Mutating a minibinder against a BlaI/MecI/CopY family regulator

The target was a BlaI/MecI/CopY family transcriptional regulator: MASNTHDPAELGELERDILSIVWRLGMVTADKAREELNRPLKDSTVRTVLRRLEEKGYLTHTVDDRTFIYKPAESRQRVAGRAAKRIVDWFCDGSVEALLVGMVDSKVLDQAELQRLATRISDAQKQSAKRNTSGENKREAKR

The starting binder had this sequence: SRELTSEELDDLFAFFLARQASRIDRTPARRRARGPGAPFTEAERRELESIKQEVYRGIRRYLRAKEAAQ

Structure prediction before any mutation:
Amino acid sequence: MASNTHDPAELGELERDILSIVWRLGMVTADKAREELNRPLKDSTVRTVLRRLEEKGYLTHTVDDRTFIYKPAESRQRVAGRAAKRIVDWFCDGSVEALLVGMVDSKVLDQAELQRLATRISDAQKQSAKRNTSGENKREAKR
Amino acid sequence: SRELTSEELDDLFAFFLARQASRIDRTPARRRARGPGAPFTEAERRELESIKQEVYRGIRRYLRAKEAAQ
């Protein structure tokens, strides 16, 4: 039945390539995805992969003038942010510090890598604060 | 195989994180934890630990790939 979906870790190279194209471009038709692959593939092959990715929940489509336009089921940033928060909440009690310490304790990171990462996080927080202050286009004027 | 761009690495990492979060959501432990509940069973703890270690390895792989791209 339709519930016999493969583990996402089992995605083939072509499926990963097409998913990356859709994430990068935001919206694609099958023709555009085929063009971006730079390989001699049939239209039917690309359409089949796009449909399978949608069935697995990675993509959705809309219809424009009888043509399917595929896009990620959610934006990359929203997906990544929500996933990261859930992972940190479950494994690290909501603490990014605990995540980093756990990686060092498990010998996934060493001390020098941890220090570099901490510096990058500090810089990113300063960048994000500046972007939120100047980059948001909030209209306080009434409409 | 081919070299991945910095943007492609970010795409794959976002996909990887979403997959791990989805795996957590589908565990019996996650469904029980939504309400007041009993402690996790040994099997549930092992499954969550396995996911956690895969997350750590995926983060390491991403960080190393980003460093190599500098």

All structures and changes in binding described here were predicted by computation, not measured.

The predicted outcome of I24E+R60V was a loss of binding relative to the starting binder, which served as the reference (the best design so far). The mutations put a negative charge in the binder's first helix and removed a positive one from its second. Neither binder could be placed reliably on the target, so no contacts explained the loss.

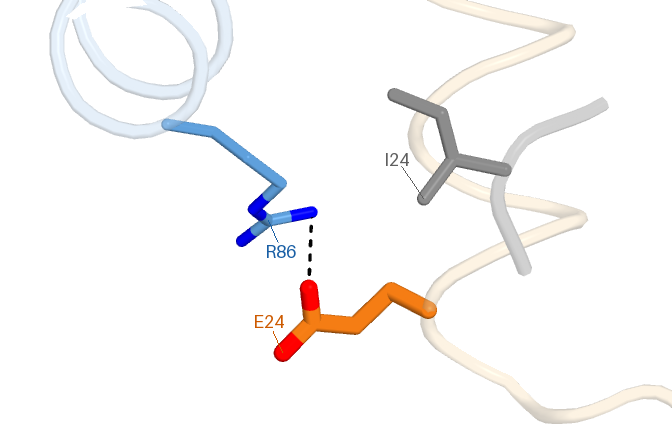
I24E is shown near target Arg86, with the old binder overlaid on the new pose, the old side chain gray, the new one orange and target residues blue. Throughout, dashed lines are the polar contacts of just the one model drawn; the text counts only contacts that most of the models share.

I24Y+R30L was predicted to leave the binder less able to bind the target. Both mutations lay in the first helix, where an aromatic ring replaced isoleucine and leucine replaced a charged arginine. The binding geometry remained uncertain, and neither was kept.

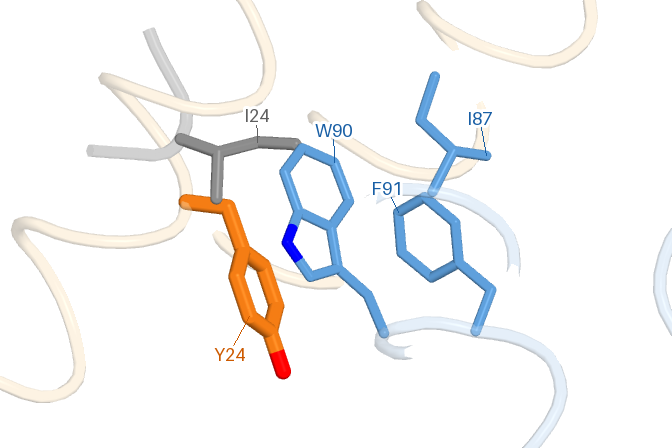
I24Y is shown with target Ile87, Trp90 and Phe91.

As far as modelled binding went, I24Q was detrimental. This design changed binder Ile24 alone, exchanging a branched hydrocarbon for a polar amide. The loss suggested that isoleucine was useful there, although no dependable contacts showed why.

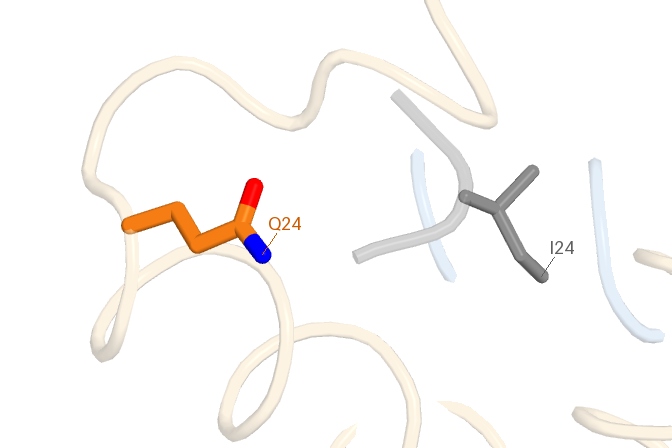
I24Q is shown with no target residue close enough to draw.

For L17W+V55M, the computed consequence for complex formation was a loss. Both sites stayed hydrophobic, with a bulky ring entering the first helix and a flexible chain the second. Without a trustworthy model of the complex, the cause stayed open.

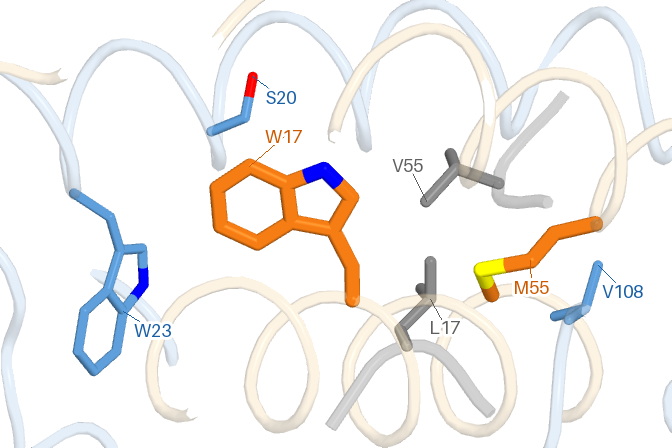
L17W+V55M is shown with target Ser20, Trp23 and Val108.

D10N+I59A brought a drop in predicted binding. It neutralized an acid in the first helix and cut a hydrophobic side chain in the second down to a methyl group. Either could have been costly, but the design did not separate them.

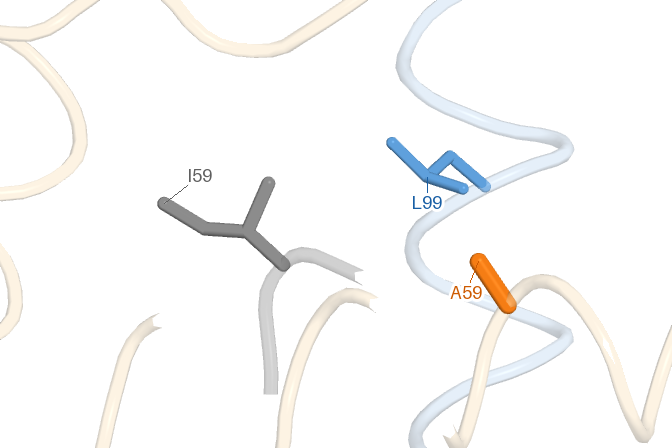
I59A is shown with target Leu99.

The E3P+R31Q variant was expected to bind less well than the reference. Proline restricted the backbone of the binder's opening loop, while glutamine removed a charge from the first helix. No reliable interface emerged to account for the result.

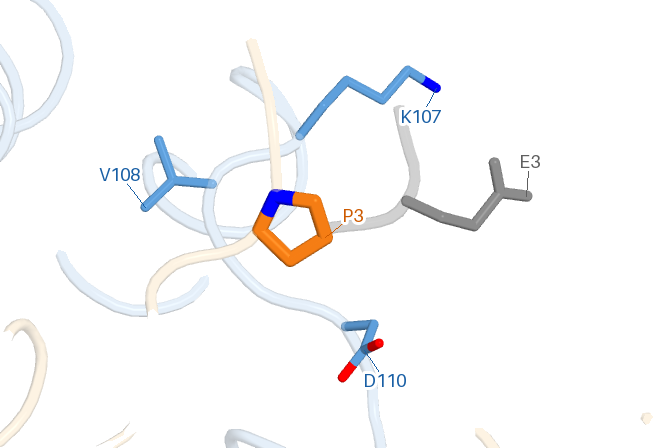
E3P is shown with target Lys107, Val108 and Asp110.

For predicted binding, K52F+Y56V was harmful. The second helix gained an aromatic ring at position 52 and lost one at 56. Its placement against the target was unresolved, so the loss could not be traced to a contact.

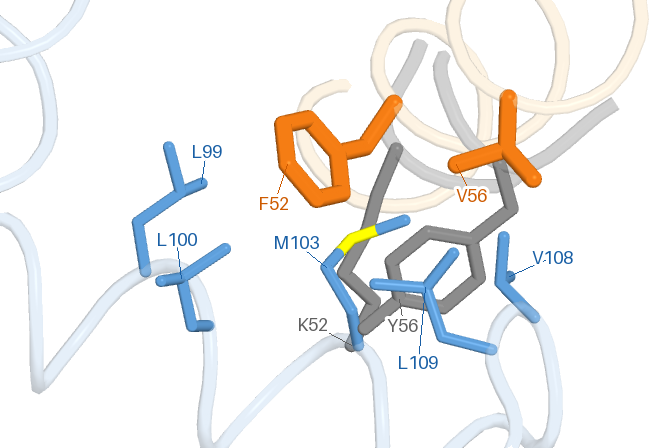
K52F+Y56V is shown with target Leu99, Leu100, Met103, Val108 and Leu109.

I24M+E67G made complex formation less favorable in the predictions. Methionine kept position 24 hydrophobic but lacked isoleucine's branching, and glycine removed an acid near the end of the second helix. Glycine tends to loosen helices, which was one possible cause.

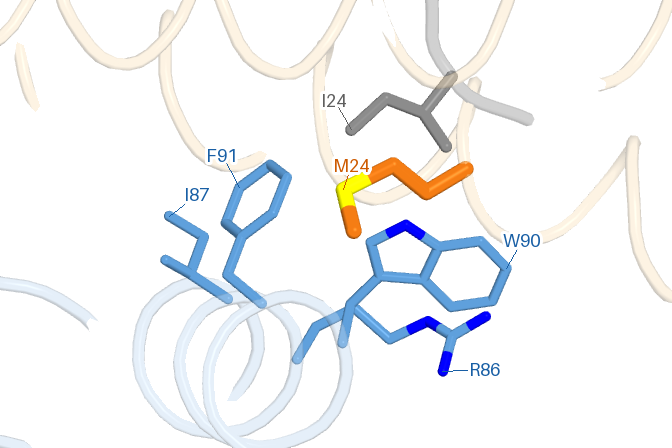
I24M is shown with target Arg86, Ile87, Trp90 and Phe91.

The computed result of D25E+Y56I was weaker binding. An acid in the first helix grew by one carbon, and binder Tyr56 gave way to a branched aliphatic residue. Where the binder sat was still unclear.

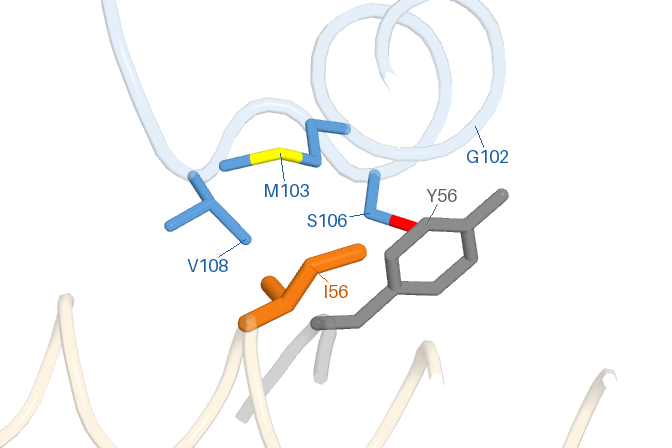
Y56I is shown with target Gly102, Met103, Ser106 and Val108.

Q20W+I51V was predicted to reduce the binder's hold on the target. It added a large aromatic group to the first helix and trimmed a methyl group from the second. The extra hydrophobic surface did not produce a well-defined complex.

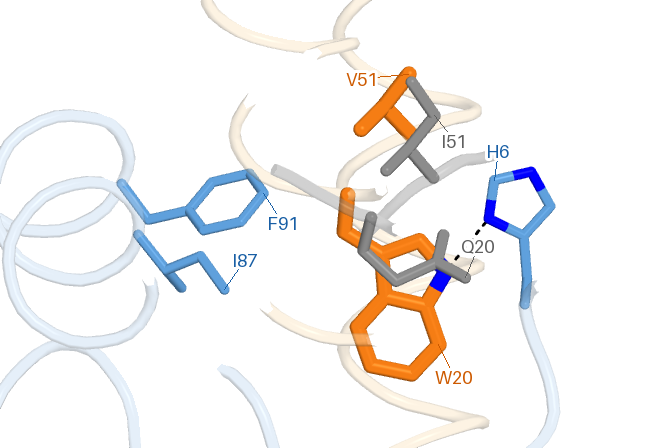
Q20W+I51V is shown with target His6, Ile87 and Phe91.

In terms of modelled binding, Y56M alone was unfavorable. Like valine and isoleucine before it, methionine lacked tyrosine's ring and hydroxyl. All three losses fitted a preference for tyrosine at binder position 56, though only this design isolated the site.

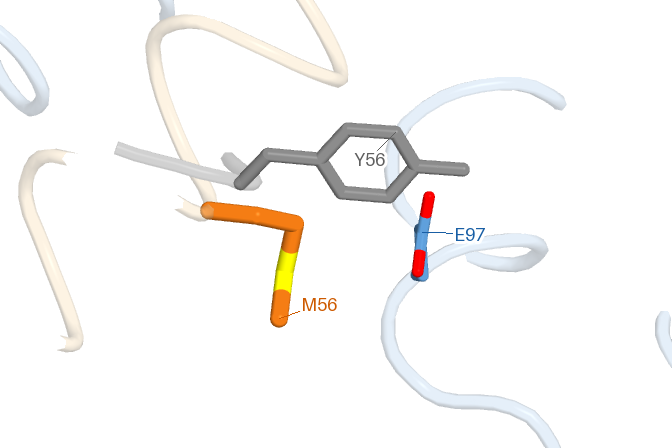
Y56M is shown with target Glu97.

The predicted effect of R30L alone on complex formation was a loss, so the starting binder remained the reference. No firm contacts explained it, but it showed why the earlier I24Y+R30L result could not simply be blamed on the tyrosine.

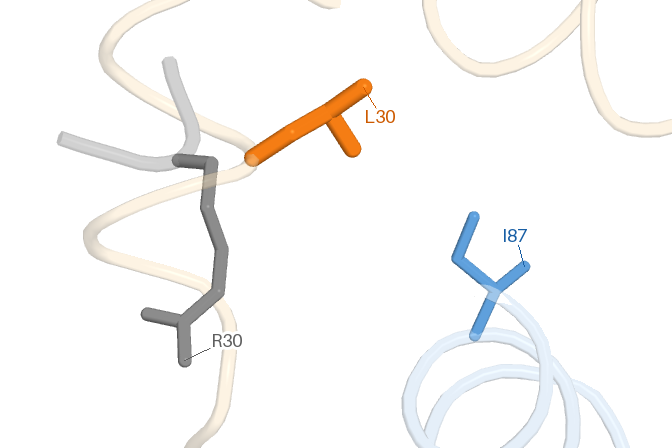
R30L is shown with target Ile87.

The outcome of A18M+S22A was a large gain in predicted binding, and this design became the reference. Where the starting binder had lacked a settled position, the first helix now made identifiable contacts. Binder Met18 nestled against target Leu11, Tyr58 and Val79, and binder Ala22 rested on target Ala9. Methionine's long, flexible side chain plausibly reached a hydrophobic cluster that alanine could not, while losing the serine hydroxyl may have suited a close nonpolar contact. Because the mutations came together, neither could be credited alone.

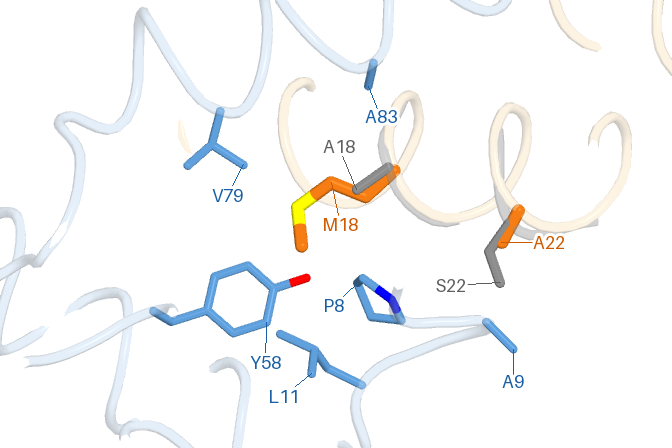
A18M+S22A is shown with target Pro8, Ala9, Leu11, Tyr58, Val79 and Ala83.

Adding P28L was predicted to leave the binder better able to bind, and it was carried into the reference. Binder position 28, in the first helix, touched target Trp90 both before and after, so the gain involved no new partner. Leucine may have covered the indole ring better, or removing proline may have steadied the helix by restoring a backbone hydrogen bond donor.

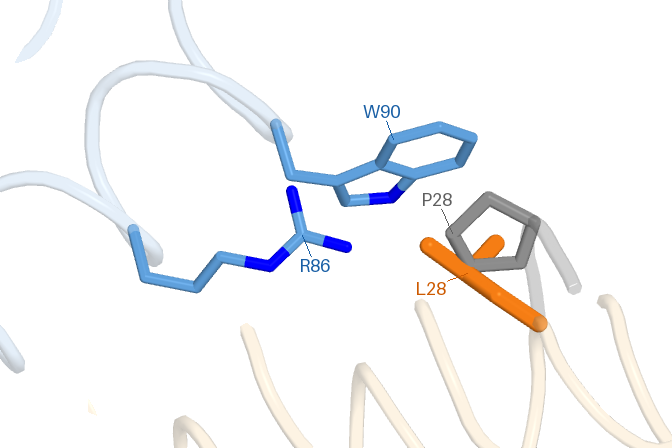
P28L is shown with target Arg86 and Trp90.

As far as computed binding went, R30A+K52L was beneficial, and both mutations joined the reference. Binder position 30 made no lasting contact with the target as either arginine or alanine. In the second helix, Leu52 lay against target Phe91 as Lys52 had, and binder Leu48 gained a contact with the same ring. Replacing a charged side chain with leucine probably gave that phenylalanine a better hydrophobic surround, although an indirect contribution from R30A could not be excluded.

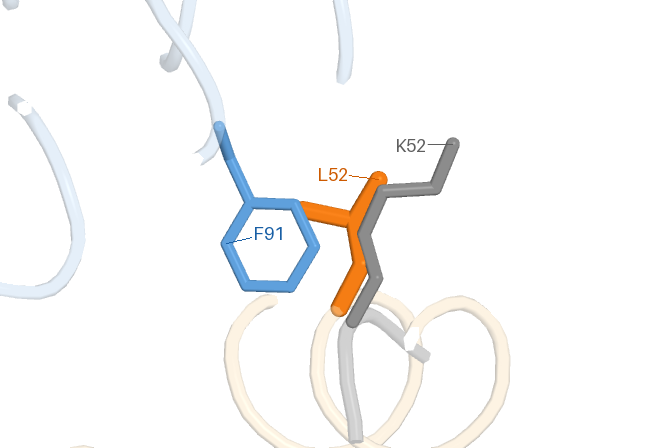
K52L is shown with target Phe91.

For A14L, the predicted consequence for complex formation was a large loss, and the reference kept its alanine. Binder Ala14, in the first helix, had sat against target Trp23 and Arg76. Leucine retained both and also reached target Val79 and Ala80. However, binder Asp10 lost its packing and salt bridge with target Arg76, and binder Asp11 no longer leaned on target Trp23. The larger side chain apparently wedged this part of the helix away, costing more than its new contacts were worth.

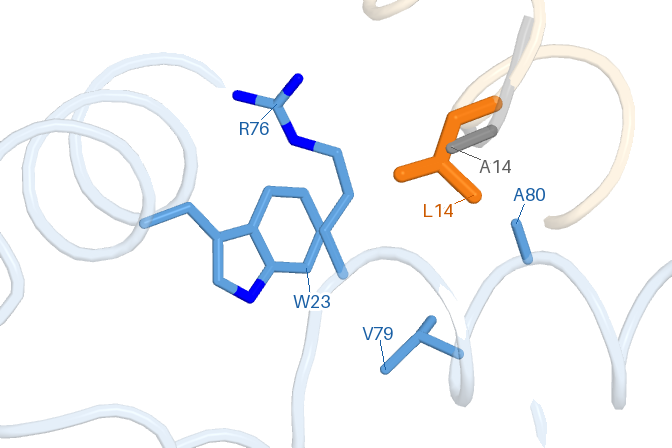
A14L is shown with target Trp23, Arg76, Val79 and Ala80.

The best design overall was A18M+S22A+P28L+R30A+K52L, with a confidently modelled interface and far better predicted binding than the start: SRELTSEELDDLFAFFLMRQAARIDRTLAARRARGPGAPFTEAERRELESILQEVYRGIRRYLRAKEAAQ

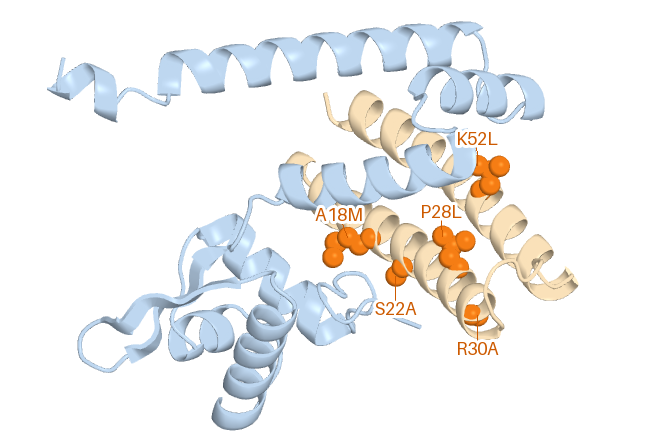
The whole final complex is shown with the target pale blue, the binder pale orange and the side chains that differ from the start as orange spheres.

Against this target, the predictions favored hydrophobic side chains sized to their sites. In the binder's first helix, that meant a long Met18 for target Leu11, Tyr58 and Val79, together with small alanines at 14 and 22. Binder Phe15 covered target Leu11, Arg16, Leu19 and Trp23. The target's Ile87, Trp90 and Phe91 formed a patch met largely by aliphatic residues from both helices, including Ile24, Leu28, Leu48 and Leu52. Binder Tyr56 spread across target Leu99, Gly102, Met103, Ser106 and Val108. In hindsight, these placements offered a likely reason why every design replacing Ile24 or Tyr56 had fared worse.

Salt bridges complemented this packing in the final model. Binder Asp10 and Asp11 paired with target Arg76, Asp25 with target Arg86, and Glu67 with target Arg116, while binder Arg26 and Arg64 met target Glu10 and Glu113, respectively. None of these charges was tested alone. Overall, the predictions favored keeping that charge pattern around a closely fitted nonpolar face, and avoiding a polar residue at binder position 24, the loss of tyrosine at 56 and, above all, added bulk at 14.